Q: What chemical problem does this site pose?

A: The target, a pyridoxamine 5'-phosphate oxidase N-terminal domain-containing protein from Acidimicrobiales, presents nonpolar patches beside charged side chains and exposed backbone. A binder must cover the former while replacing the water around the latter. All structures and binding changes here are computed predictions, unconfirmed by measurement.

Q: The target sequence is: MFVIPIPESHVALVSKPHGCIISTTTPSGLIQSTAMWFLYDDGKIKFSLIGHRKKFRNLEANPACTFFLMNPTNMSNVIEVRGTASIEPDADRAFVTKVRAQYGADGPPSDGPDDHRYIVTIDPARINTIPR

The starting 94-residue minibinder is: FRGSRNQDPLTPEEQAELRRHMAVIAAKARKAAALGNAELAVFLRLGLVGLRSSTSPDDVSEQFDFLRNNIAPYRDDGDPEIRRIVAELEELLS

Predicted complex (target, then binder):
């Protein structure tokens, strides 16, 4: 099984706390795109979701997803990662805490007692960049 | 919007309120760009993308969280007009 790494040319881009767009497939087949925080961790694009969020349920039903990131100060510096999501629990909230720290957020997330956090990792199938 | 976990479709009243929120956010994004803060403008516009695709109060809550988290670093920006934009947005999103 090949692991498709983030191209070296774009590691700096994914290492910055920029917001991204994550796109998932809804049950109707329409695509939903929302803005999210992400983390480049262990060579992979990961993000934190609460289990009741629509995006999480979309990924449970259909793991196909796309990560899109444009450098906010250089629109010719872009990466798109198409792949599938793998999901694992973040039971101690260590991952969401790491994501929040990367984005300069102090204090706990606004999670309720019944909110369950998950780590979503994109397993890339194709990566497109600008420039190539 | 205090609808976290509410996954029912937005009511017409909620849709109208969301449109009013989005109009304010869009105006602040234009002002941030005009003041030369392209990063803040982009974060606000990313949040608008998410709000436009929202179909339930839970969706809106998620995108409000994104917006609040991304504007927080600009609370201490050197430009007093940027600090004012952030303060007004924090009140709107509270």
């Amino acid at each position: 099984m090949f692991v498709i790494p983030i191209p070296e040319s774009h590691v700096a881009l994914v290492s910055k706390p920029h917001g991204c767009i994550i796109s998932t497939t809804t049950p109707s087949g329409l695509i939903q795109s929302t803005a999210m925080w992400f983390l480049y961790d262990d060579g992979k694009i990961k993000f934190s979701l609460i289990g009741h969020r629509k995006k999480f349920r979309n990924l449970e039903a259909n793991p196909a997803c796309t990560f899109f990131l444009m450098n906010p100060t250089n629109m010719s510096n872009v990466i798109e990662v198409r792949g599938t999501a793998s999901i694992e629990p973040d039971a101690d909230r260590a991952f969401v805490t790491k994501v929040r720290a990367q984005y300069g957020a102090d204090g706990p997330p606004s999670d309720g007692p019944d909110d369950h956090r998950y780590i979503v990792t994109i397993d890339p199938a194709r990566i497109n960049t600008i420039p190539r | 919007f205090r609808g976290s976990r509410n996954q029912d479709p937005l009511t017409p009243e909620e849709q109208a309120e969301l449109r009013r929120h989005m109009a304010v956010i869009a105006a602040k994004a234009r002002k941030a760009a005009a003041l030369g803060n392209a990063e803040l403008a982009v974060f606000l516009r990313l949040g608008l993308v998410g709000l436009r695709s929202s179909t339930s109060p839970d969706d809106v809550s998620e995108q409000f969280d994104f917006l609040r988290n991304n504007i927080a670093p600009y609370r201490d920006d050197g430009d007093p007009e940027i600090r004012r934009i952030v303060a007004e947005l924090e009140e709107l999103l509270s």

What does the binder edit Phe43Leu do?

A: The predicted effect is neutral. In binder helix 2, Phe43 rests against target His18, whereas leucine only grazes target Gly19. The ring contact appears dispensable, and the starting design remains the running best.

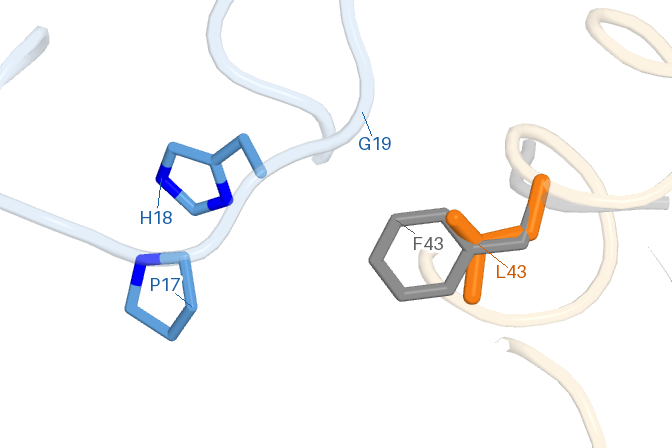
Phe43Leu near target Pro17, His18 and Gly19, with the old side chain gray, the new one orange and the target's residues blue. Only one of the repeated predictions is pictured each time, with dashes for its possible hydrogen bonds; the text goes by what most predictions agree on, which may be fewer bonds.

Q: What about Asp58Ser, in helix 3?

A: The predicted effect is negative. Asp58 hydrogen-bonds to target His52 and holds target Arg53 through a salt bridge and a backbone hydrogen bond. The variant cannot be placed reliably, so its contacts are unknown, but losing the charge is a plausible cause.

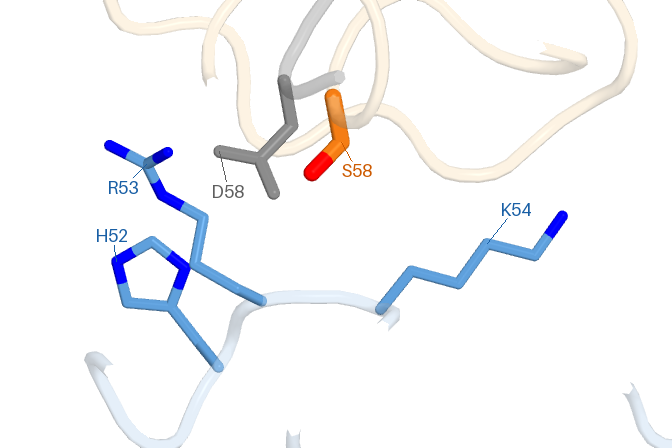
Asp58Ser beside target His52, Arg53 and Lys54.

Q: And Gly50Ile, in helix 2?

A: This has a negative predicted effect, with no trustworthy binding arrangement. Gly50 lightly brushes target Ser33 and Thr34, so there may be no room for a bulky side chain.

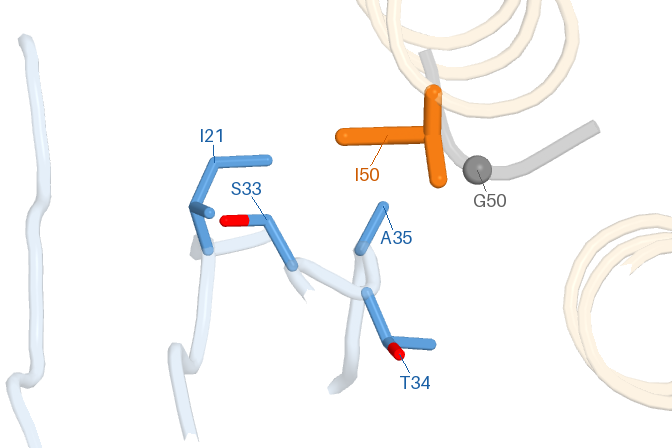
Gly50Ile near target Ile21, Ser33, Thr34 and Ala35.

Q: How does Glu62Asp fare?

A: The prediction is negative, and the variant's placement is uncertain. Glu62, in helix 3, lies against target Arg53. Aspartate keeps the charge but is one carbon shorter, suggesting that reach matters.

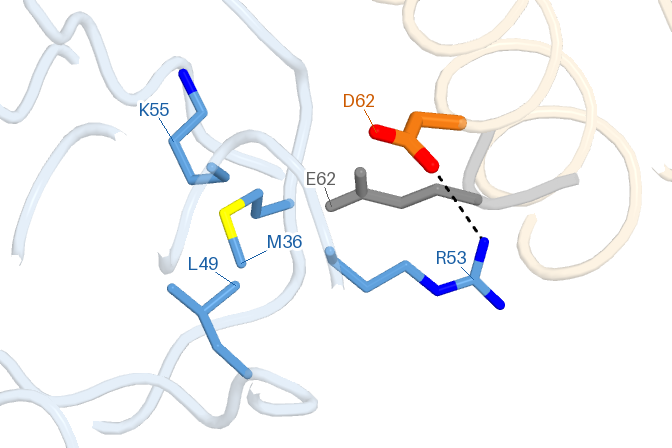
Glu62Asp among target Met36, Leu49, Arg53 and Lys55.

Q: What about the reverse exchange, Asp59Glu?

A: Its predicted effect is also negative, with no dependable model of the complex. Asp59, in helix 3, makes only marginal contact with target Gln32 and Lys54, which does not explain the result.

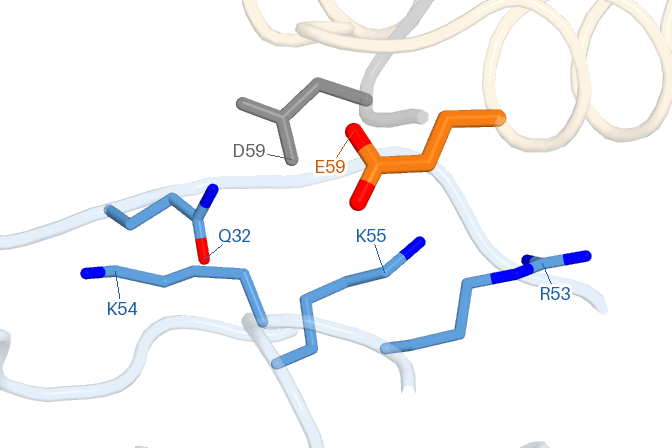
Asp59Glu near target Gln32, Arg53, Lys54 and Lys55.

Q: What does Ser53Ala do?

A: The effect is predicted to be negative. Binder Ser53, in helix 2, hydrogen-bonds to the backbone of target Ser33. Alanine has no polar side chain to offer that strand, which may matter, although its position is unresolved.

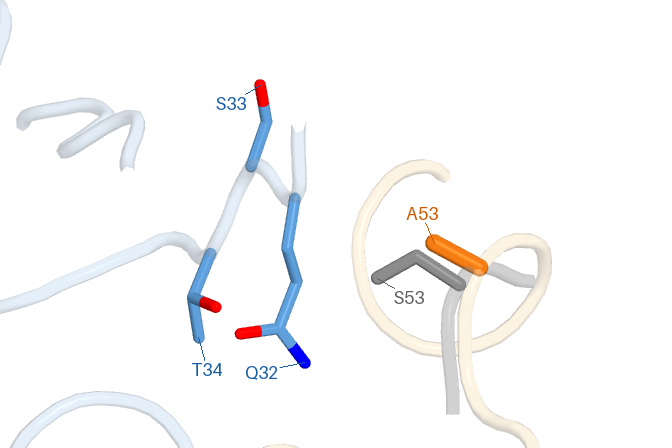
Ser53Ala beside target Gln32, Ser33 and Thr34.

Q: And Gln7Lys, in the binder's N-terminal loop?

A: It comes out negative in the prediction, without a credible placement. Gln7 hydrogen-bonds to target Arg57 and the backbone of target His52. An amide both donates and accepts hydrogen bonds; lysine only donates, and its charge may repel Arg57.

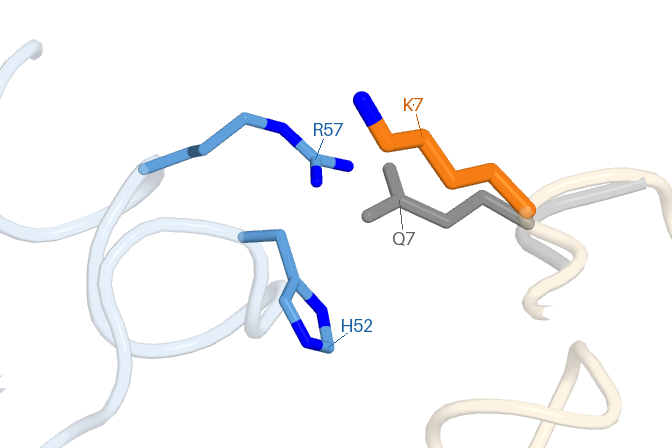
Gln7Lys near target His52 and Arg57, with the variant laid onto the earlier design's pose.

Q: What happens with Ser53Asn?

A: The predicted effect is negative. Asparagine could in principle replace serine's bond to the target Ser33 backbone, but the modelled complex is too uncertain to show whether it does.

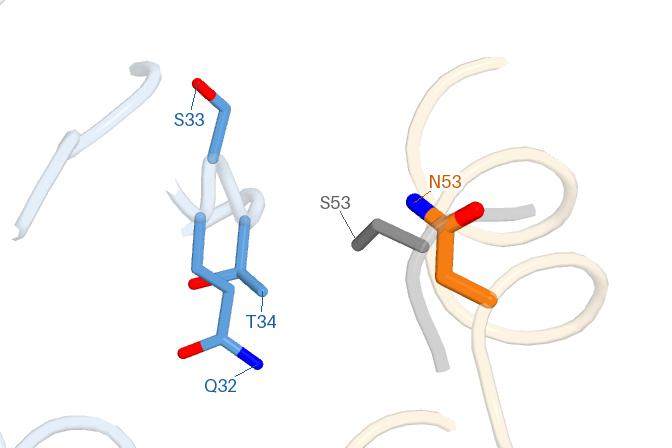
Ser53Asn beside target Gln32, Ser33 and Thr34.

Q: How about Arg5Leu, in the N-terminal loop?

A: A negative effect is predicted, and the variant finds no definite position. Arg5 lies against target His52 and Asp114, hydrogen-bonds to the Asp114 backbone and forms a salt bridge with target Asp115. Leucine could supply only the packing.

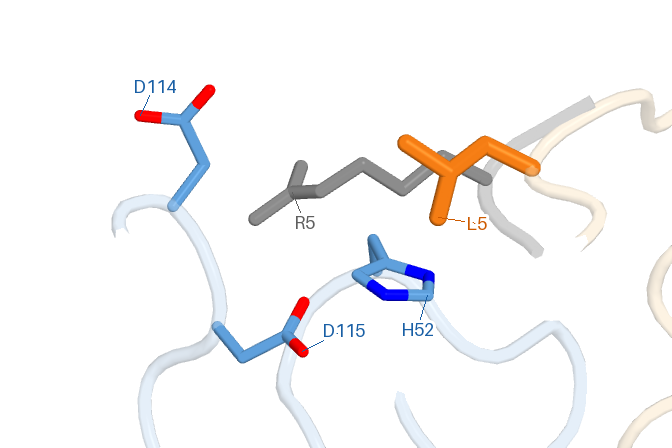
Arg5Leu near target His52, Asp114 and Asp115.

Q: And Arg5Ile?

A: That is negative too, with an equally doubtful predicted complex. Isoleucine branches differently from leucine, but likewise offers the target's aspartates no charge.

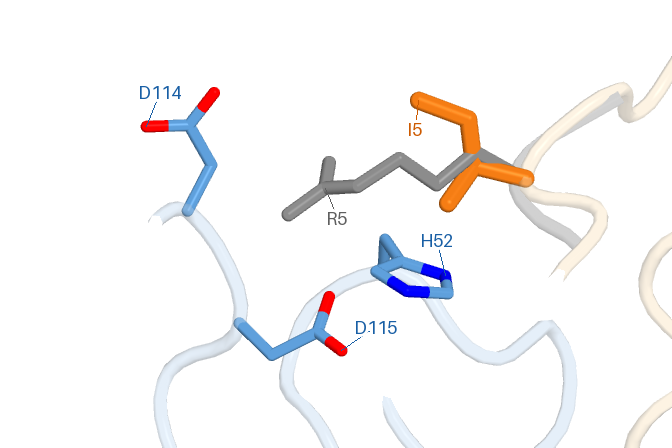
Arg5Ile near target His52, Asp114 and Asp115.

Q: What about Arg5His?

A: Again the predicted effect is negative and the placement unreliable. Histidine can hydrogen-bond, but is shorter and mostly uncharged at neutral pH. Together, these replacements suggest that the acidic target loop favors a long, positive side chain.

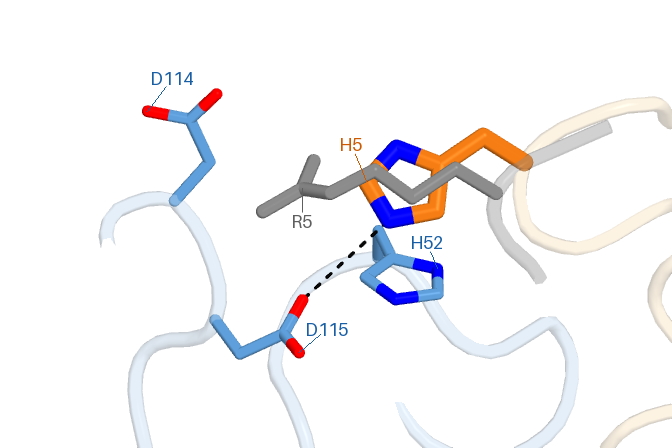
Arg5His near target His52, Asp114 and Asp115.

Q: What does Asp58Gln do?

A: The prediction is negative, with no clear bound arrangement. Like serine, glutamine is polar but cannot form a salt bridge with target Arg53, so hydrogen-bonding ability alone seems insufficient.

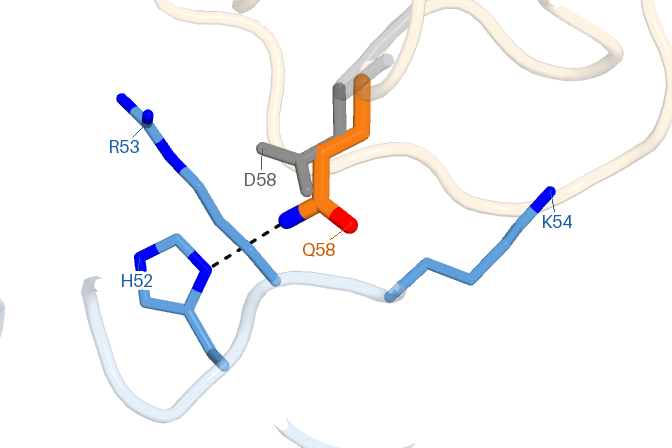
Asp58Gln beside target His52, Arg53 and Lys54.

Q: And Val42Gln, in helix 2?

A: The predicted effect is strongly positive, and this variant becomes the running best. Valine simply sits against target Pro72. Glutamine keeps that contact and adds a hydrogen bond to the backbone of target Met70, probably satisfying a polar group that valine cannot.

Elsewhere, the backbone of binder Ser53 gains a hydrogen bond to target Gln32, and binder Gln63 settles against target Ala35, while binder Arg5 loses its bond to the target Asp114 backbone.

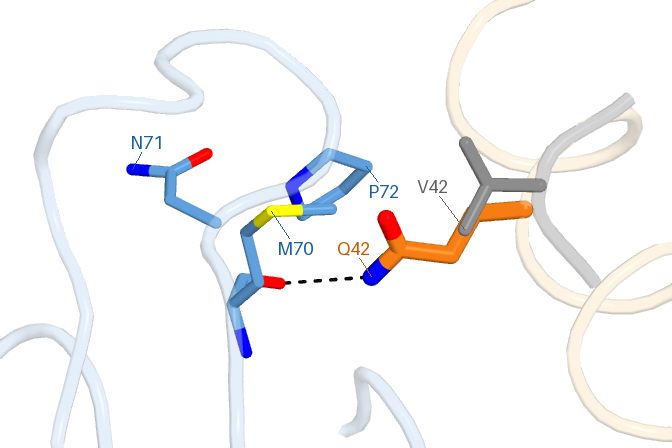
Val42Gln beside target Met70, Asn71 and Pro72.

Q: With Gln42 in place, what does Ser53Asn do?

A: Its predicted effect is strongly negative. Asparagine retains serine's hydrogen bonds to target Gln32 and Ser33, but binder Gln63 loses its packing against target Thr34 and Ala35 and its bond to the Ala35 backbone. In this design, the larger residue may disturb how helix 3 meets the strand.

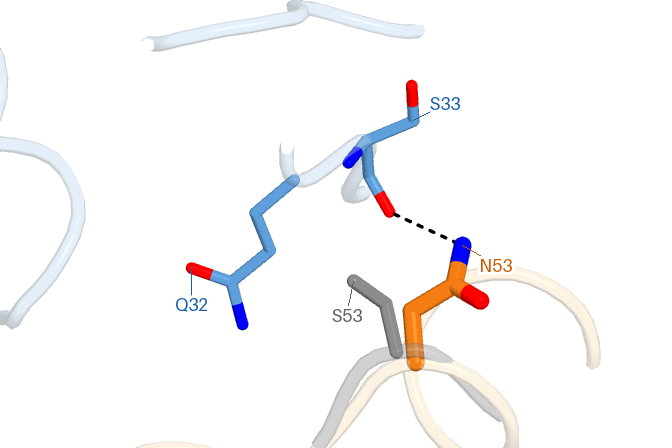
Ser53Asn beside target Gln32 and Ser33.

Q: How does Asn70Ser fare, in helix 3?

A: The predicted effect is positive, making this the running best, with Gln42 carried along. Asparagine both hydrogen-bonds to target Trp37 and leans on it; serine keeps only the hydrogen bond.

Meanwhile, binder Ala38 gains packing against target Pro72, binder Glu39 a hydrogen bond to target His18, and binder Phe43 contact with target Tyr103. A salt bridge between binder Glu62 and target Lys55 disappears. The smaller side chain perhaps lets helix 2 seat more closely.

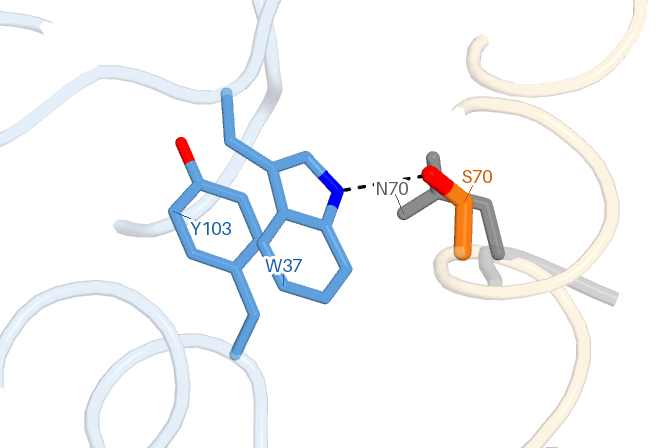
Asn70Ser near target Trp37 and Tyr103.

Q: And Ser53Asn, with both Gln42 and Ser70 present?

A: The predicted effect is neutral, so serine stays. The bonds to target Gln32 and Ser33 persist, while binder Asp59 loses a salt bridge to target Lys54. Binder Gln63 keeps its contacts this time, suggesting that asparagine's cost depends on the surrounding interface.

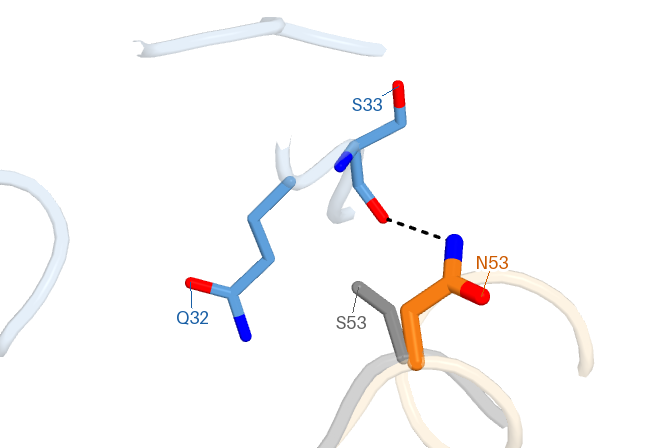
Ser53Asn beside target Gln32 and Ser33.

Q: What about Asn69Ser, in helix 3?

A: Predicted binding is essentially unchanged, and the edit is not kept. Both side chains rest against target Trp37, so this contact apparently does not need the amide.

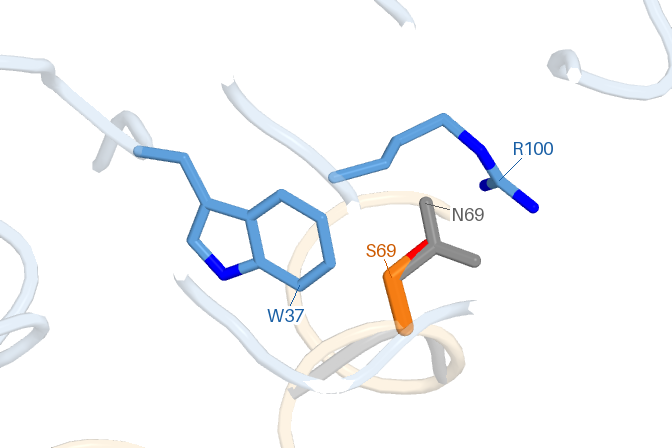
Asn69Ser near target Trp37 and Arg100.

Q: What does Gln42Tyr do?

A: It has a negative predicted effect. Tyrosine preserves the bond to the target Met70 backbone and the contact with target Pro72, and adds packing against Met70. Binder Glu62 also regains its salt bridge to target Lys55.

However, binder Ala38 leaves target Pro72, and binder Asp59 loses its salt bridge to target Lys54. The rigid ring may shift the binder enough to outweigh the gains.

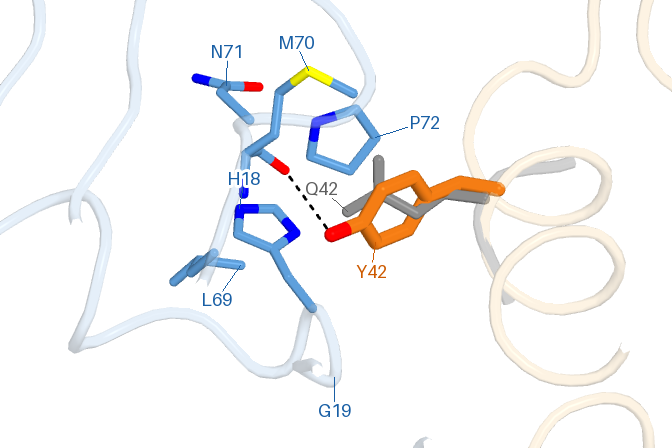
Gln42Tyr near target His18, Gly19, Met70 and Pro72.

Q: And Gly50Tyr?

A: The predicted effect is strongly negative, and no reliable complex emerges. In the running best, Gly50 skims target Ser33, Thr34 and Ala35. As with isoleucine, crowding against that strand is the likely cause.

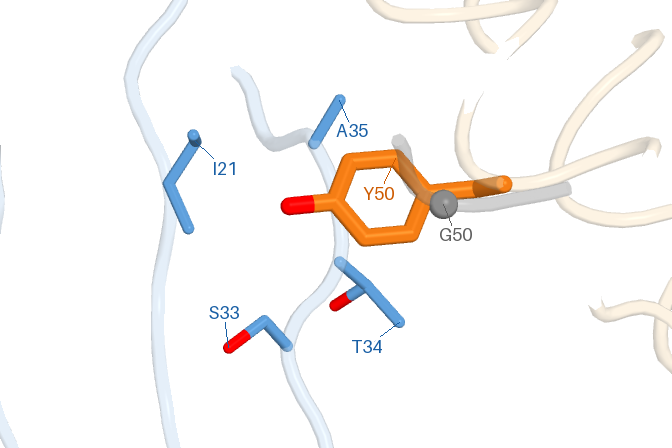
Gly50Tyr near target Ile21, Ser33, Thr34 and Ala35.

Q: Which design is best overall?

A: The one carrying Val42Gln and Asn70Ser. Its predicted binding is far better than the starting design's, and its interface is modelled with confidence.

Its sequence is: FRGSRNQDPLTPEEQAELRRHMAVIAAKARKAAALGNAELAQFLRLGLVGLRSSTSPDDVSEQFDFLRNSIAPYRDDGDPEIRRIVAELEELLS

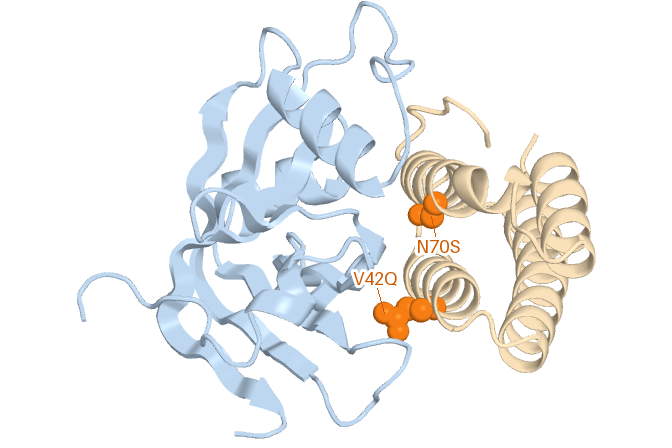
The whole final complex, with the target pale blue, the binder pale orange and the side chains that differ from the start as orange spheres.

Q: What does this target want from a binder?

A: The predictions favor a flexible polar side chain at binder position 42, where glutamine reaches the target Met70 backbone while covering Pro72. They also favor a small hydrogen-bonding serine at binder position 70, beside target Trp37.

Among the charged contacts, they favor binder Arg5 facing target Asp115, and binder Asp58 and Glu62 facing target Arg53. Binder Gln7 suits the target His52 backbone, and binder Asp59 is preferred over glutamate. Along the target strand from Gln32 to Ala35, glycine at binder position 50 and serine at 53 are the safest choices.

In the model, binder Leu46 and Val49 cover target Ile21, and binder Phe66 covers target Ala35, Met36 and Trp37, though no variant tests them. Binder positions 43 and 69 each tolerate the replacement tried. The predictions argue against bulk at binder position 50, tyrosine at 42, lysine at 7, removing the charge at 5 or 58, and assuming that aspartate and glutamate are interchangeable.